# A helical minibinder against UPF0102 protein A2Z30_03530

The site on UPF0102 protein A2Z30_03530, from Chloroflexota, poses a problem of mixed chemistry. An alanine-rich helix lies between a loop bearing proline and tyrosine and another bearing leucine and glutamates. A binder must cover nonpolar surface while accommodating the polar groups beside it.

Target sequence: MGQRGESLACRALVERGAQILARNVRTPYGELDIVARLGGVLVFAEVKARSNRSFGSPEESLTATKQAHLIASAQHYLAASEQLEADWRIDVVAIEFGPGGETARLEIIENAVRGDRPAAAPSVDA

Starting minibinder, 63 residues: LNLTDDERRRLSDAGPYFAIFLVKLYRETRRYAREHGSPEAEEAAALIKAAHKLNGEVARIIN

All structures and binding outcomes here are computed predictions, not assay results. Each design is made from the best design so far.

## A59M

A59, in the binder's second helix, rests on target Y29. With methionine here, the design ranks higher, and the edit is kept. M59 touches both P28 and Y29 of the target, so its longer, flexible chain probably covers the loop more fully.

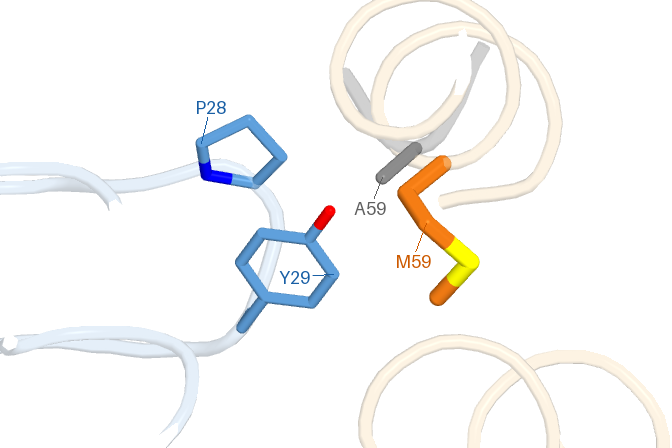
A59M beside target P28 and Y29, with the old side chain gray, the new one orange and target residues blue. Dashes in these pictures mark polar contacts in a single prediction; the text counts only contacts that most of the models share.

## P16F

P16, in the binder's first helix, sits against target Y29, A68 and H69. Phenylalanine is predicted to be strongly deleterious and is dropped. Its placement cannot be modelled reliably, so crowding by the ring is only a guess.

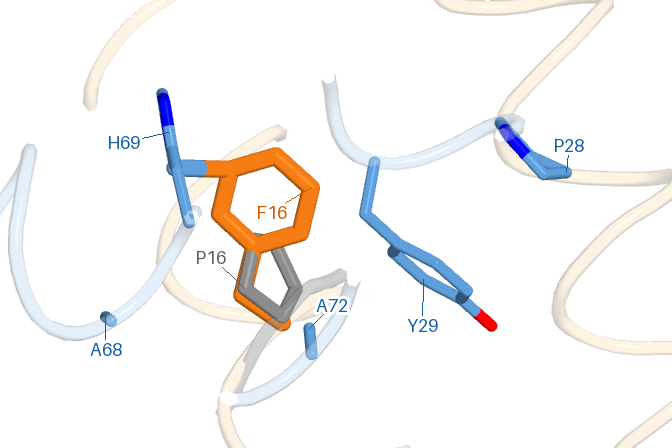
P16F with target P28, Y29, A68, H69 and A72.

## A19F and R34N

Binder A19 touches target Y29, while binder R34 forms a salt bridge with target E85. Changed to phenylalanine and asparagine, they give a design that ranks far lower. F19 adds target A72, Q75 and H76, but N34 has no lasting partner. Hydrogen bonds from binder R27 to target L84 and binder G56 to target Y29 also disappear. The ring may wedge the chains apart, the missing bridge may matter, or both.

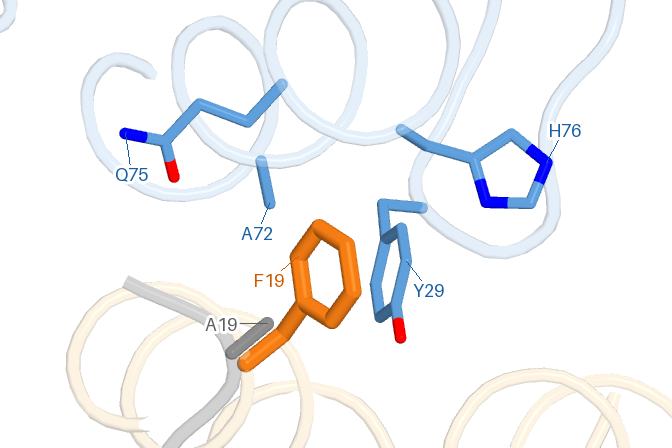
A19F with target Y29, A72, Q75 and H76.

## A19E and R34L

The same binder residues, facing target Y29 and E85, now become glutamate and leucine. The result is expected to be a much weaker binder. E19 hydrogen-bonds to target Y29 and touches A72, while L34 makes no stable contact. Both paired designs enlarge residue 19 and remove the bridge, so the causes remain entangled. Neither is kept.

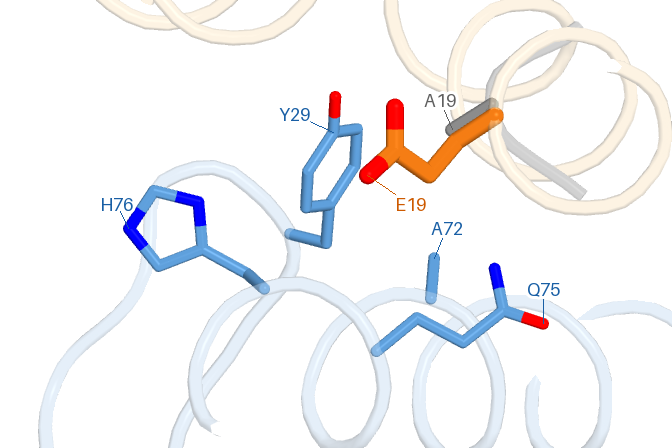
A19E with target Y29, A72, Q75 and H76.

## I20T

Binder I20 nestles among target A68, I71, A72 and P118. Threonine is predicted to be harmful, and isoleucine stays. T20 trades that patch for contact and a hydrogen bond with target Q75, while binder D13 and N63 lose their hydrogen bonds to the target. The new polar bond apparently cannot repay the lost nonpolar burial.

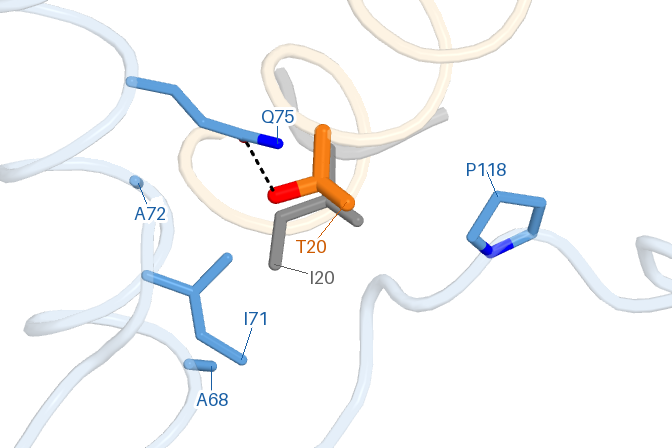
I20T with target A68, I71, A72, Q75 and P118.

## G56I

The backbone of binder G56 hydrogen-bonds to target Y29. Given an isoleucine here, the design ranks far lower and is discarded. I56 reaches target P28 and H76, but the backbone bond disappears and binder M59 leaves P28. Glycine probably permits a close approach that a branched side chain blocks.

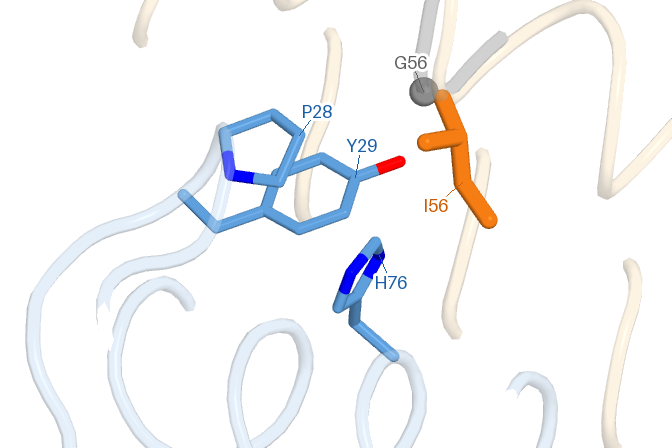
G56I with target P28, Y29 and H76.

## S12Q and I20W

Binder S12, which grazes target H69, becomes glutamine, and binder I20, on target A68, I71, A72 and P118, becomes tryptophan. The pair is predicted to be deleterious and is not kept. Q12 remains peripheral. W20 lies along target D116, R117 and P118 and hydrogen-bonds to the G115 backbone, while binder D13 and M59 lose contacts. The indole may be too large for the patch on the target helix, although its effect is not isolated.

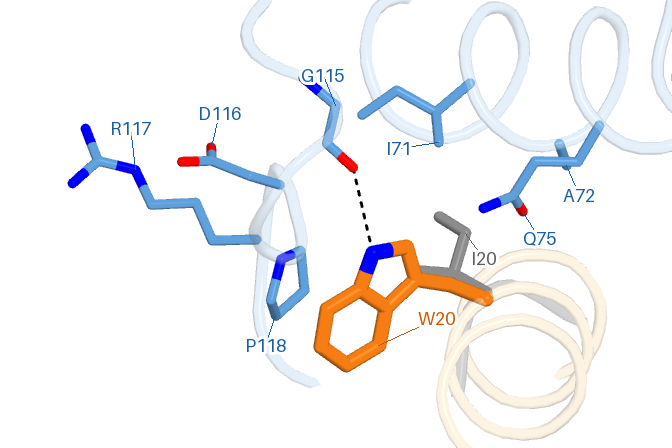
I20W with target I71, A72, Q75 and G115 through P118.

## S12L

Binder S12, at the edge of target H69, now changes alone to leucine. The edit is predicted to be neutral, and serine stays. L12 still only skims H69, and binder D13 loses contact with target T65. Position 12 seems to contribute little.

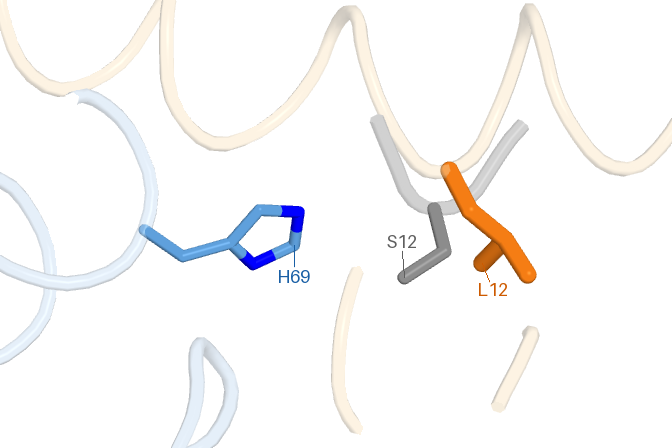
S12L beside target H69.

## V23F

Binder V23 lies against target Q75 and L84. Phenylalanine is expected to make a stronger binder and is carried forward. F23 keeps both partners and adds target L78. Nearby, binder R27 gains contact with target E85 and a hydrogen bond to the A86 backbone, and binder K49 meets target L84. The ring probably fills nonpolar space that valine leaves open.

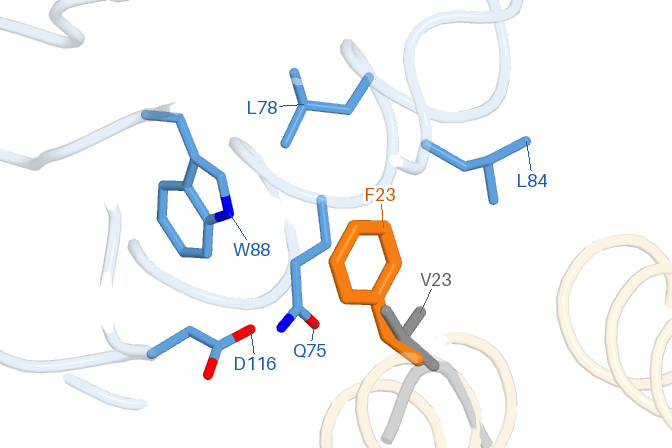
V23F with target Q75, L78, L84, W88 and D116.

## R60E

Binder R60 leans on target P28. Reversing its charge with glutamate leaves the rank about the same, and arginine stays. E60 also leans on P28, suggesting that this contact uses the hydrocarbon stem common to both side chains.

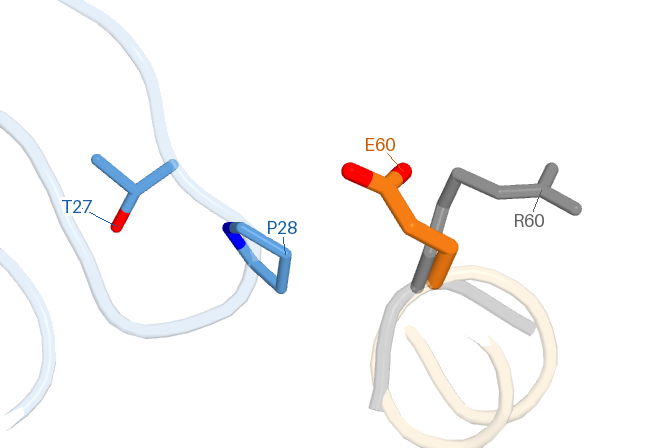
R60E beside target T27 and P28.

## P16A and N63Q

Binder P16, against target Y29, A68 and H69, becomes alanine, while the binder's terminal N63, now only brushing target P28, becomes glutamine. Together they are predicted to be beneficial, and both enter the best design so far. A16 retains only H69, while Q63 contacts P28 and hydrogen-bonds to the target backbone at T27 and P28. Glutamine's reach may help, as may alanine's better fit to a helix, but neither can be credited alone.

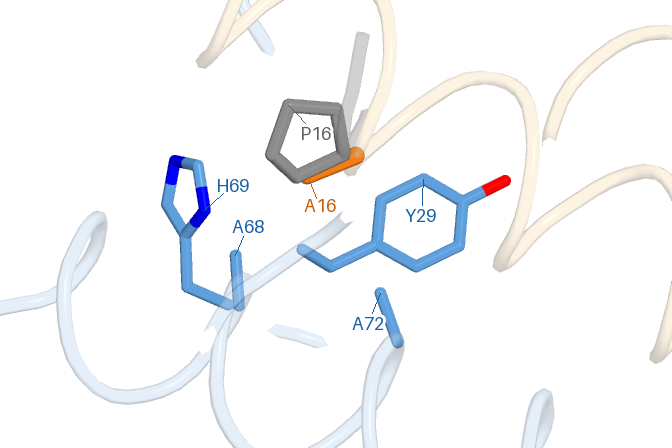
P16A with target Y29, A68, H69 and A72.

## M59F

Binder M59 spans target P28 and Y29. The phenylalanine version ranks lower, so methionine remains. F59 holds only Y29, and binder D13, Y17 and R60 lose contact with target T65, A121 and P28, respectively. A rigid ring probably follows this loop less well than an aliphatic chain.

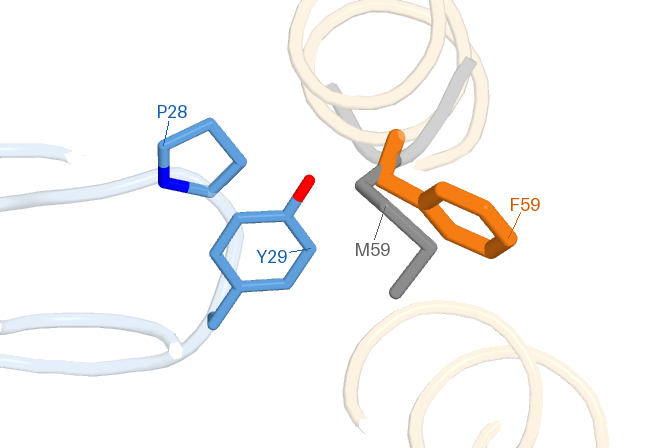
M59F beside target P28 and Y29.

## M59I and Q63V

Isoleucine replaces binder M59, on target P28 and Y29, and valine replaces binder Q63, bonded to the target backbone at T27 and P28. The combination is predicted to be harmless but is not adopted. I59 keeps both partners, whereas V63 has no persistent contact. Either the terminal hydrogen bonds matter little or isoleucine offsets their loss.

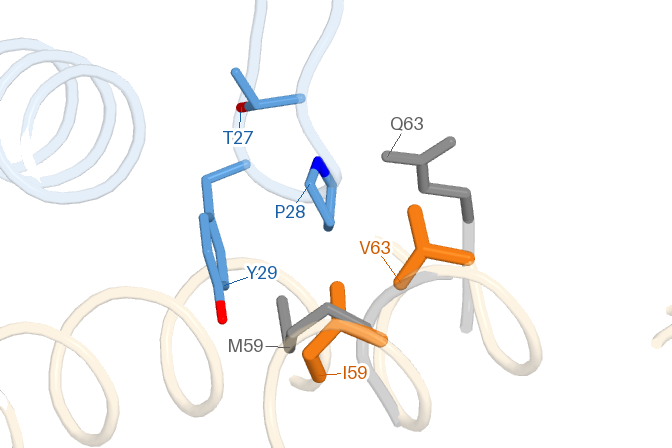
M59I and Q63V with target T27, P28 and Y29.

## R27I

Binder R27 hydrogen-bonds to the backbone of target L84 and lies against E85. With isoleucine, the design ranks about level with the best design so far, which stands. I27 preserves the E85 contact, so the hydrogen bond appears dispensable.

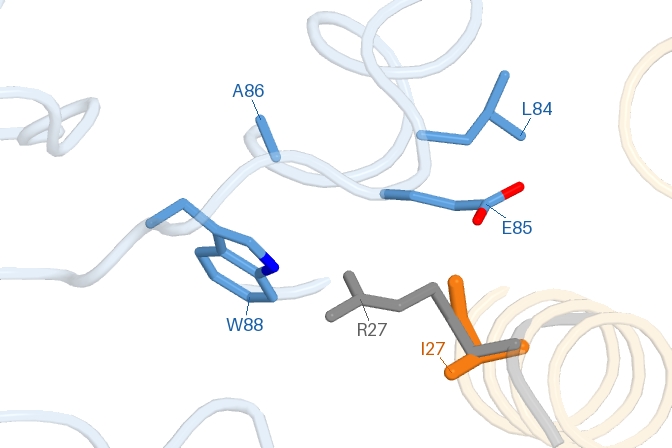
R27I with target L84, E85, A86 and W88.

## K49F and R60A

Binder K49 forms a salt bridge with target E82 and touches L84, while binder R60 rests on target P28. Substituting phenylalanine and alanine is expected to give a weaker binder, and neither edit is kept. F49 retains L84 without the bridge, A60 scarcely reaches P28, and binder R27 loses its hold on target L84 and E85. Lost charge pairing, a shortened side chain at 60, or both could be responsible.

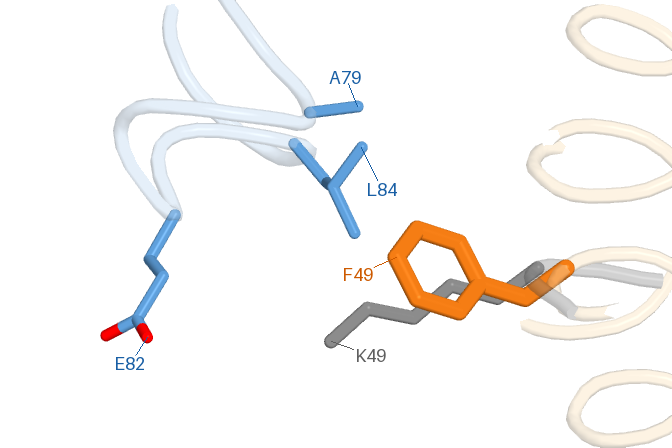
K49F with target A79, E82 and L84.

## F23Q

Binder F23 covers target Q75, L78 and L84. Glutamine is predicted to be very harmful, so the ring stays. Q23 touches only Q75, binder R27 lets go of target L84 and E85, and the bridge from binder K49 to target E82 breaks. A polar amide probably suits the leucines poorly, loosening the neighboring contacts too.

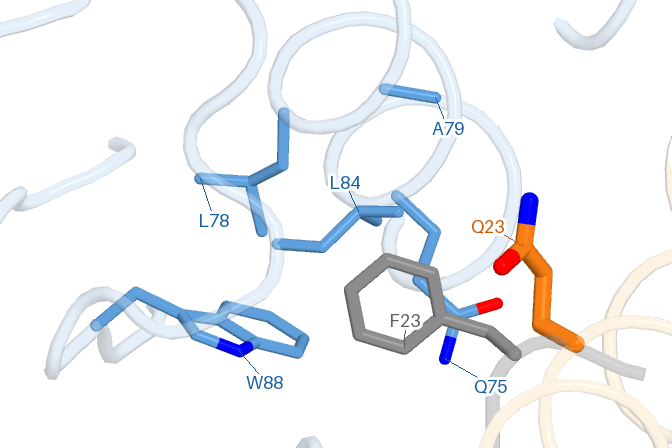
F23Q with target Q75, L78, A79, L84 and W88.

## K24Q

Binder K24 makes glancing contact with target D116. The change to glutamine is predicted to be neutral and is not retained. Q24 settles against target P118, a contact that apparently adds little.

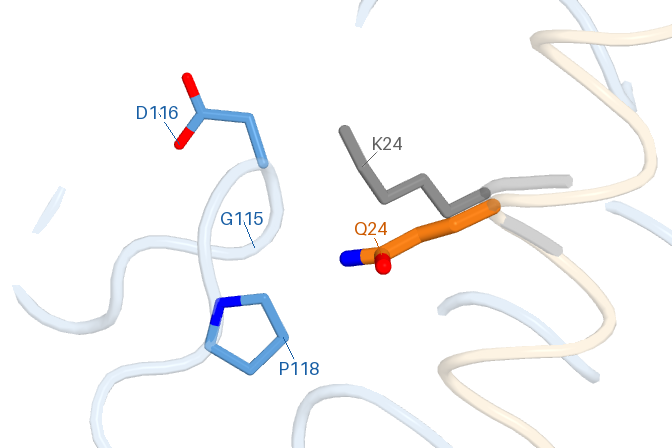
K24Q with target G115, D116 and P118.

## The final design

The overall best design carries P16A, V23F, A59M and N63Q. It ranks far higher than the start, and its interface is predicted with confidence.

Final sequence: LNLTDDERRRLSDAGAYFAIFLFKLYRETRRYAREHGSPEAEEAAALIKAAHKLNGEVMRIIQ

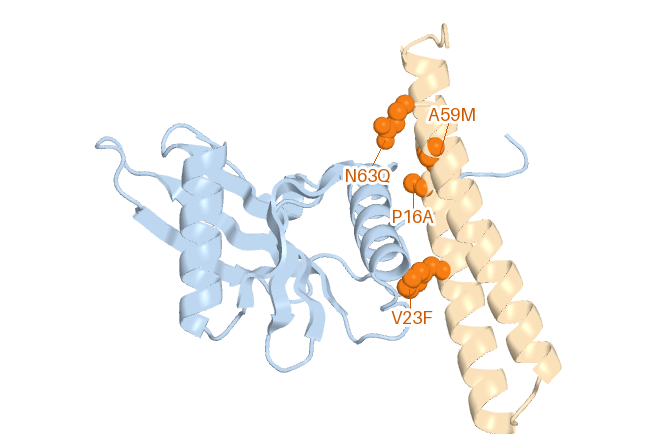
The final complex, with the target pale blue, the binder pale orange and side chains that differ from the start as orange spheres.

## What this target wants from a binder

The predictions favor a nonpolar center of well-matched size. Binder position 20 suits isoleucine, against target A68, I71 and A72, better than threonine or, in a paired edit, tryptophan. Position 23 favors phenylalanine against target L78 and L84, and strongly disfavors glutamine. At the target's P28 and Y29 loop, the preference is for glycine at binder 56 and an aliphatic chain larger than alanine at 59, rather than phenylalanine. Alanine at binder 16 and glutamine at 63 are favored as a pair, while a bulky ring at 16 is best avoided.

Paired edits suggest, less firmly, keeping binder 19 small and preserving the positive charges of binder R34 and K49 opposite target E85 and E82. Binder positions 12, 24, 27 and 60 tolerate the single edits tried. Throughout, the predictions tend to favor side chains that extend the central contacts over those that gain new partners by displacing them.